The starting design is a 79-residue minibinder against a transcriptional regulator from Flavobacteriales, possibly a single domain of that protein.

Target sequence: MKAFNNKSLLILLAKRVKQLRTANKLTQEQAYNDTGIHFGRIEQGKRDASYTTIYKIADYFNLSMEEFFGDGFK

Starting binder: MEEKIEKLKEFLEKKLGKVKEKKPIKNSKVKRISFIKEGNPSLIVIFFLDKDGKLIDASKIENPDFNKEIMERAKEYLQ

The two are predicted to dock like this:
């Protein structure tokens, strides 16, 4: 398993999270106040997020895990 | 409000095909109405309404860059 694969996955996660937050016209502070999750750290693409954290983000935006990831991992 | 949602859904379905309404995020002072395209959850449209139900903004997510980036990374991994 290569370290570069993990960095690529974190960048993809960061992009998805940022897209959802900005499309909803939320600041990182507003999203943090709603969820307790540090969107800024995730959106930098440098920090791993647990499965349960990813689930909470998807749930906050009322998306299933399939919808959250979309077609990108099929 | 329900009539406006139905009209927005009809508008989107003429342009995008069948869509599904998603519940808004809860902790918001601006009302949001979200739709995803059925069969392609990479396409999300959000309408923003003020307190009086007037449409004040909209946004759209398409994830072609997300899919493209994965393909590029997979090609590099596989050589």
């Amino acid at each position: 398993m290569k370290a570069f694969n993990n960095k690529s996955l974190l960048i993809l996660l960061a992009k998805r999270v940022k897209q959802l937050r900005t499309a909803n016209k939320l600041t990182q502070e507003q999203a943090y106040n709603d969820t307790g999750i540090h969107f800024g750290r995730i959106e930098q693409g440098k920090r791993d997020a647990s499965y349960t954290t990813i689930y909470k983000i998807a749930d906050y935006f009322n998306l299933s895990m399939e919808e959250f990831f979309g077609d990108g991992f099929k | 409000m329900e009539e406006k949602i139905e009209k927005l859904k009809e508008f989107l379905e003429k342009k995008l095909g069948k869509v599904k309404e998603k519940k808004p995020i809860k902790n918001s002072k601006v009302k949001r109405i979200s739709f995803i395209k059925e069969g392609n959850p990479s396409l999300i449209v959000i309408f923003f309404l003020d307190k009086d139900g007037k449409l004040i903004d909209a946004s759209k997510i398409e994830n072609p860059d997300f899919n493209k980036e994965i393909m590029e990374r997979a090609k590099e991994y596989l050589q």

The binder's strands and loops lie against the target's helices and adjoining loops. Binder residues K22 to I25 run along target Y60 to L63, while binder R32, I46, F48, D57 and S59 gather around target A23, N24 and K25. All structures and outcomes here are model predictions, untested by experiment. Each mutant is compared with the parent sequence, the best design so far, and only improvements carry forward.

## Mutant 1: I36A, N40L, E62A

Binder I36 rests on target E67, while N40 and E62 graze target D71 and Q19, respectively. With these changes in place, predicted binding falls. No reliable pose emerges. Alanine may be too short to cover target E67, but the changes cannot be separated.

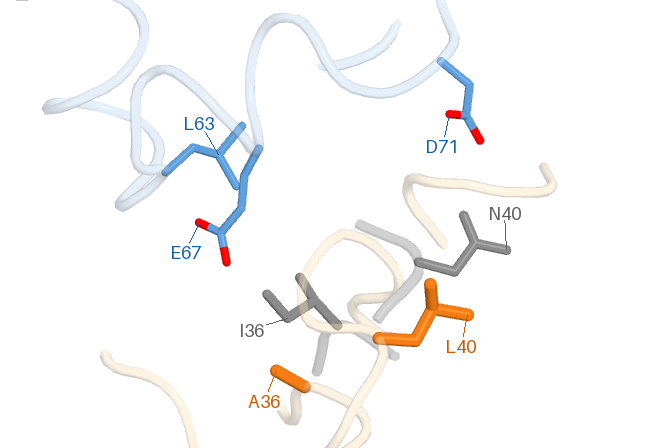
I36A and N40L near target L63, E67 and D71, with old side chains gray, new ones orange and target residues blue. Dashes in these pictures mark polar contacts in a single prediction; only those that persist from model to model count as bonds in the text.

## Mutant 2: P41T, F48I, I70W

Binder P41 touches target E67, F48 covers target N24 and K25, and I70 meets target F73. In this model, the changes appear to leave binding about the same. T41 adds hydrogen bonds to target R16 and E67, but I48 keeps only target K25, and W70 has no lasting contact. Gains and losses may cancel.

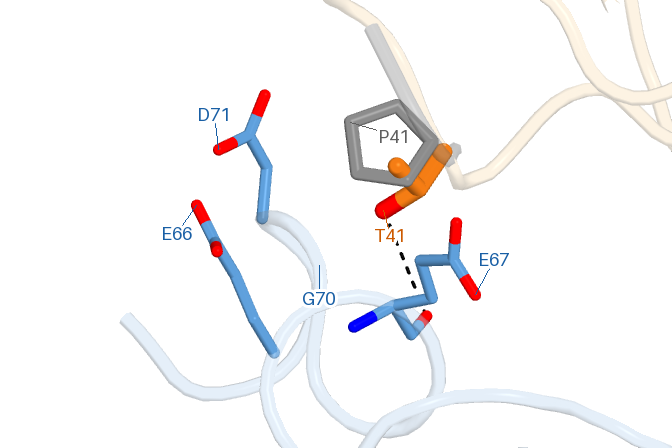
P41T beside target E66, E67, G70 and D71.

## Mutant 3: P41I, I44V, E69I

Binder P41, I44 and E69 lie against target E67, L63 and L12, respectively. Compared with the parent sequence, this mutant produces looser predicted binding. Its placement is uncertain, so contacts offer no explanation.

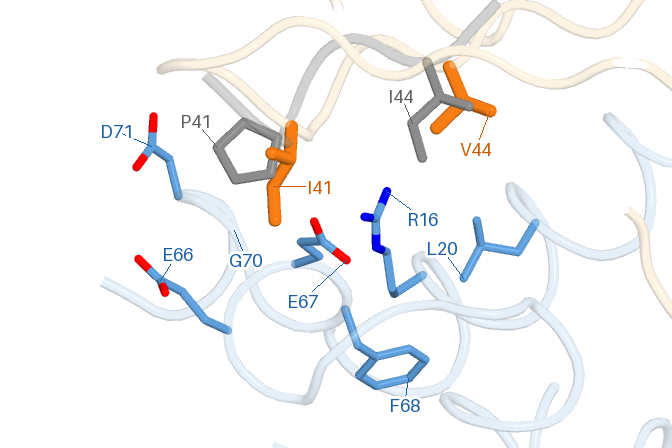
P41I and I44V near target R16, L20 and E67.

## Mutant 4: I44V

This change alone shortens the side chain resting on target L63. The mutant is predicted to roughly preserve affinity. The pose shifts: V44 meets target L20, and binder N40 gains a hydrogen bond while S59 loses one. The drop in mutant 3 therefore probably involves its other changes.

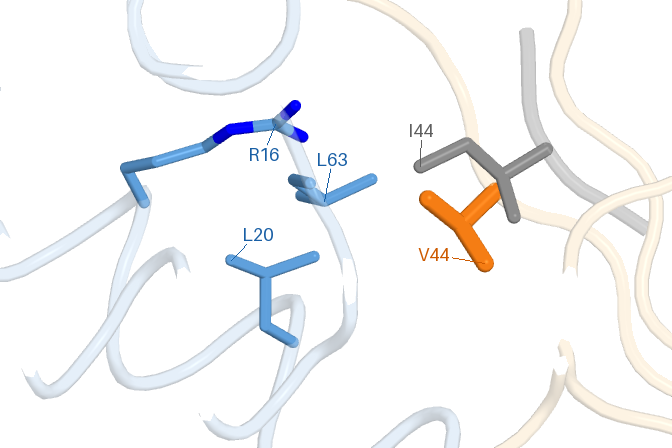
I44V among target R16, L20 and L63.

## Mutant 5: K22E

Binder K22 forms a salt bridge with target E67, hydrogen-bonds to the target N62 backbone and touches target L63. When you put K22E into the binder, predicted affinity falls. No dependable pose is found. Glutamate cannot donate that hydrogen bond and probably repels target E67.

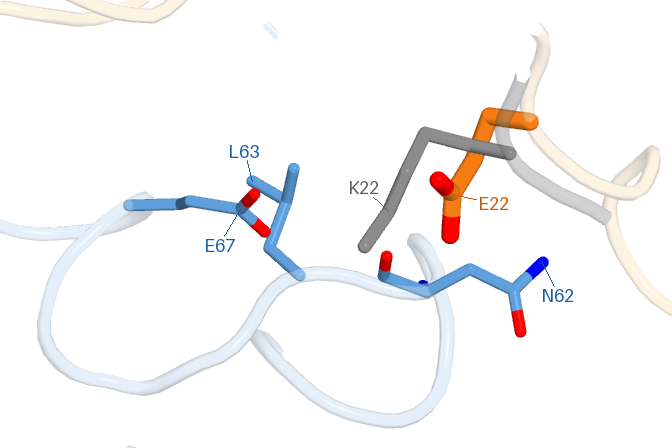
K22E beside target N62, L63 and E67.

## Mutant 6: K15E, I36L

Binder K15, in the first helix, makes no lasting target contact, and I36, on the second strand, rests on target E67. The mutant's modelled grip tightens, and it becomes the parent sequence. L36 still meets target E67, and E15 stays uninvolved. The pose shifts, bringing N40 against target D71 and drawing I61 off target L20 and A23. Leucine's shape may reseat the binder, though neither change is isolated.

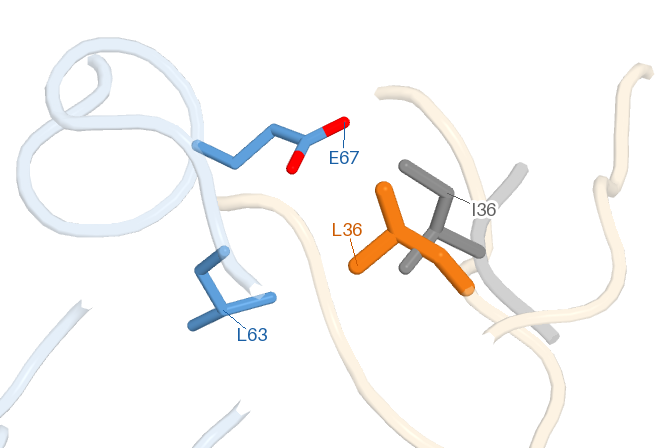
I36L beside target L63 and E67.

## Mutant 7: K23L, N40H, F48T

The binder's K23 backbone hydrogen-bonds to target N62, N40 bonds to target D71, and F48 covers target N24 and K25. With these changes in place, predicted binding falls sharply. The complex cannot be placed reliably. Losing the asparagine's bond or the phenylalanine's broad surface may contribute.

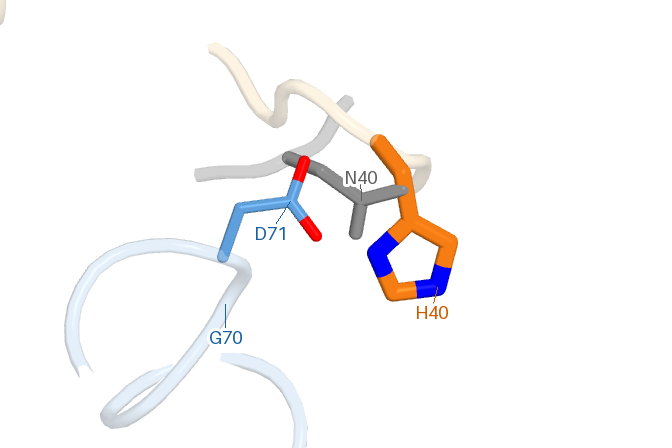
N40H near target G70 and D71.

## Mutant 8: I25F, I46Q, I61F

Binder I25 nestles among target N24, L26, Y60 and F61, I46 covers target A23 and N24, and I61 touches target Q19. In this model, the changes appear to leave the binder far worse at binding. There is no trustworthy pose. The rings may crowd the interface, or polar glutamine may poorly match target A23.

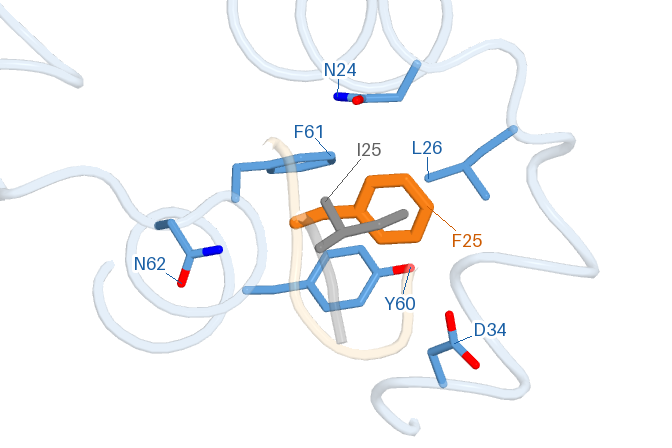
I25F among target N24, L26, Y60 and F61.

## Mutant 9: K22E, R32L

Binder K22 engages target N62 and E67, and R32 hydrogen-bonds to the target N24 backbone. Against the parent sequence, this pair produces much looser predicted binding, with no convincing arrangement of the chains. K22E is already unfavorable alone, and removing another hydrogen-bond donor plausibly adds to the cost.

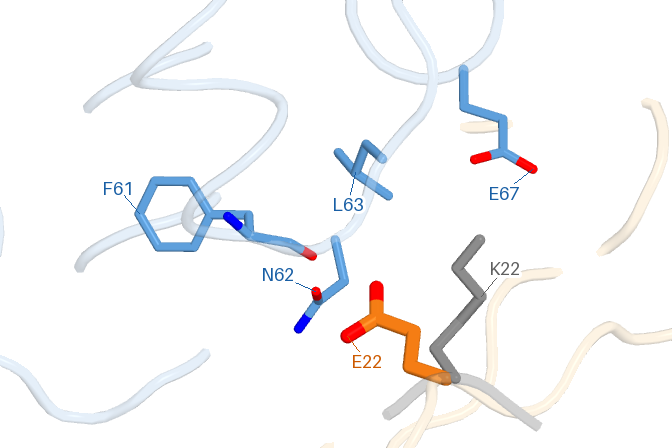
K22E laid onto the earlier design's pose, near target F61, N62, L63 and E67.

## Mutant 10: K23E, I25Y, I46V

Binder K23 bonds through its backbone to target N62, I25 occupies the patch around target L26 and Y60, and I46 covers target A23 and N24. The mutant is predicted to lower affinity greatly. E23 and Y25 retain those contacts, but V46 only brushes its partners. Binder P24, N27 and R32 lose hydrogen bonds while K26 gains one, suggesting that the loop rearranges, perhaps to accommodate tyrosine.

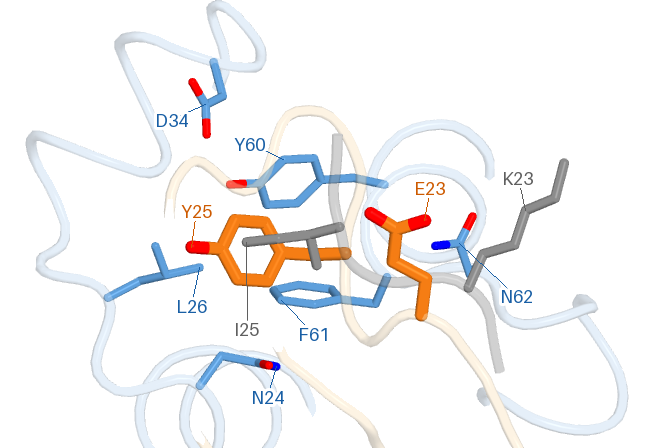
I25Y and K23E near target L26, Y60, F61 and N62.

## Mutant 11: L36N

Binder L36 lies against target E67. When you put L36N into the binder, predicted affinity roughly holds. N36 only skims target L63 and E67, and binder K20 loses its salt bridge to the latter. Close hydrophobic packing here seems dispensable in this background.

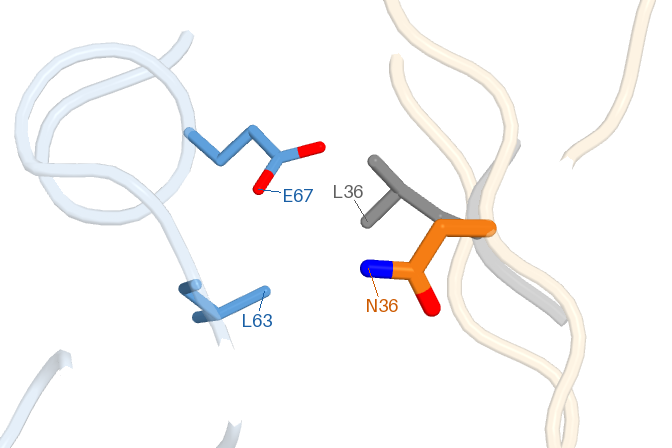
L36N beside target L63 and E67.

## Mutant 12: K22R, K23R, L36R

Binder K22 and K23 bond to target N62, while K22 and L36 contact target E67. The mutant's computed grip loosens. R23 keeps its backbone bond and R36 forms a salt bridge with target E67, but R22 loses its own and bonds to the target F61 backbone instead. Lysine's geometry may matter alongside its charge.

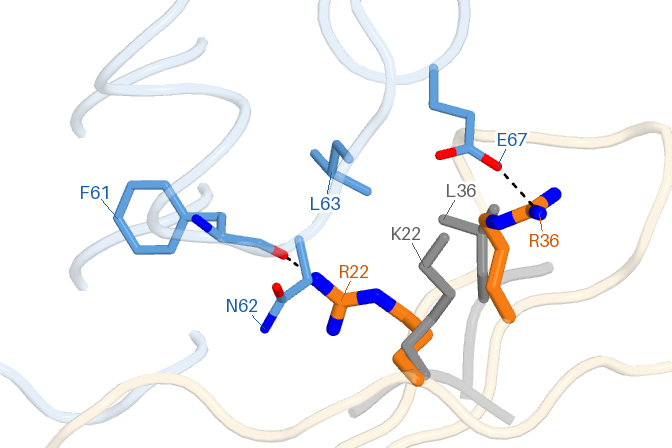
K22R and L36R near target F61, N62, L63 and E67.

## Mutant 13: R32Q, S59D

Binder R32 and S59 hydrogen-bond to the backbones of target N24 and A23, respectively. With both changes in place, predicted binding falls steeply. D59 gains a salt bridge to target K25, yet both backbone bonds disappear. Glutamine is probably too short, and aspartate cannot replace serine as a donor.

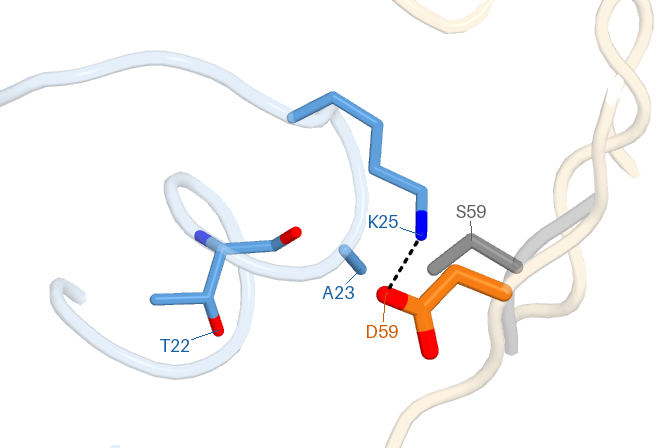
S59D beside target T22, A23 and K25.

## Mutant 14: K22R, I25F

Binder K22 holds target N62 and E67, and I25 sits among target N24, L26, Y60 and F61. In this model, the pair appears to weaken binding. R22 again bonds to target F61 and lacks the salt bridge, while F25 loses target N24. Either change could be responsible.

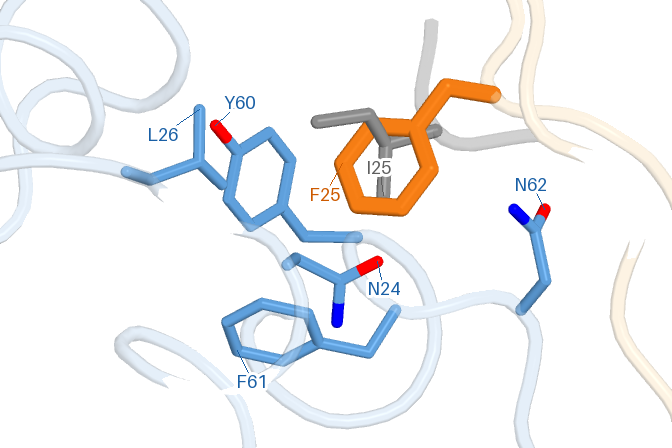
I25F near target N24, L26, Y60, F61 and N62.

## Mutant 15: K23I

Binder K23, in a loop, contacts target N62 through its backbone. Compared with the parent sequence, K23I produces tighter predicted binding and is carried forward. I23 keeps the bond, and I25 gains a backbone-to-backbone hydrogen bond with target Y60, although binder P24 and N27 lose hydrogen bonds. Isoleucine may favor an extended loop that aligns the two backbones.

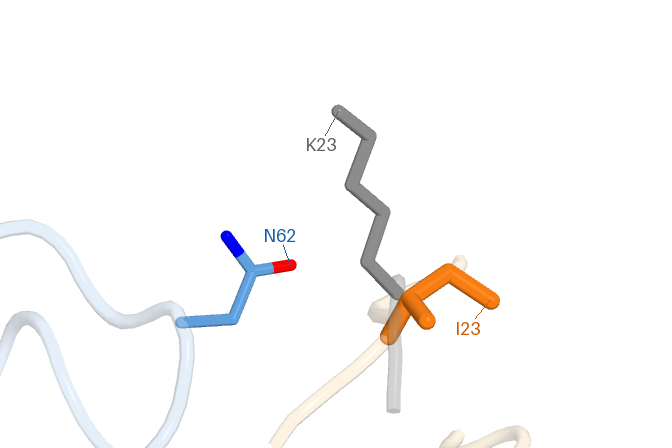
K23I beside target N62.

## Mutant 16: I23Y, I25V, I46V

The backbones of binder I23 and I25 bond to target N62 and Y60, and I46 covers target A23 and N24. The mutant is predicted to enhance affinity and becomes the parent sequence. Both bonds persist, V25 keeps all of isoleucine's partners, and V46 retains only target A23. Binder P24 now rests on target N24, and S59 on target K25. The smaller valines may allow closer seating, though no single change can be credited.

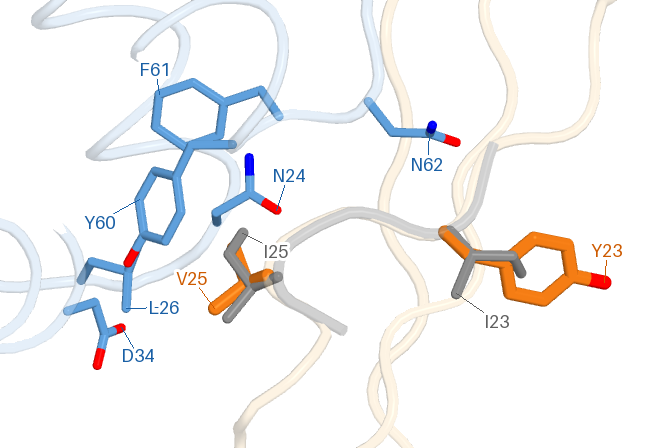
I25V and I23Y near target N24, L26, Y60, F61 and N62.

## Mutant 17: V25Y

Binder V25 fits among target N24, L26, Y60 and F61. When you put V25Y into the binder, predicted affinity falls sharply. Y25 keeps its backbone bond and packing with target Y60 but loses the other partners. A ring seems too bulky here, consistent with mutants 8, 10 and 14, even where contacts survive.

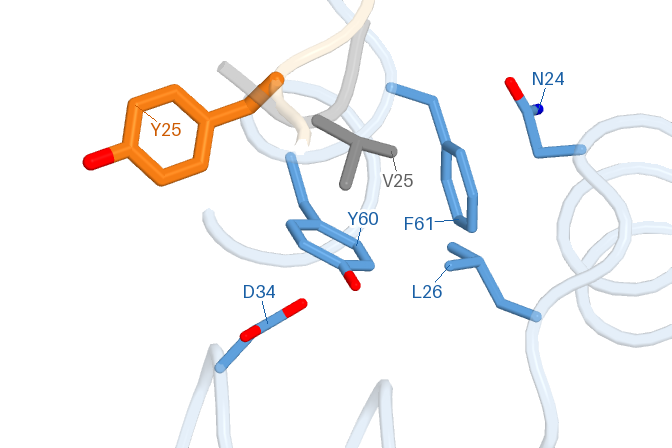
V25Y among target N24, L26, D34, Y60 and F61.

## The resulting design

Mutant 16 is the best overall, carrying K15E, K23Y, I25V, I36L and I46V. It is predicted to bind far better than the start, with a confidently modelled interface.

Final binder: MEEKIEKLKEFLEKELGKVKEKYPVKNSKVKRISFLKEGNPSLIVVFFLDKDGKLIDASKIENPDFNKEIMERAKEYLQ

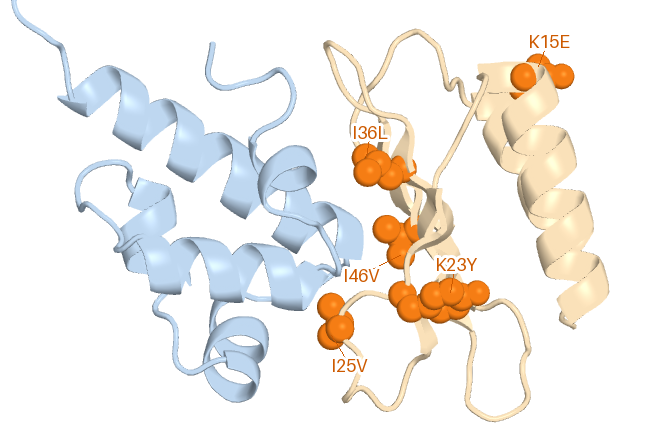
The final complex, with the target pale blue, the binder pale orange and side chains that differ from the start as orange spheres.

The predictions favor a binder loop that pairs its backbone with target Y60 and N62. Binder position 25 suits a compact, branched hydrophobic residue, valine or isoleucine, against target L26, Y60 and F61. Position 23 does well with isoleucine or, alongside other changes, tyrosine. Lysine at 22 reaches both target N62 and E67.

Around target A23 to K25, the predictions favor keeping binder R32 and S59 as hydrogen-bond donors to the target backbone, with a modest hydrophobic residue at 46. Binder positions 36 and 44 allow some variation. The predictions argue most directly against rings at 25 and negative charge at 22 and, from combined changes only, against arginine at 22 or trading bonds to the target backbone for a new salt bridge.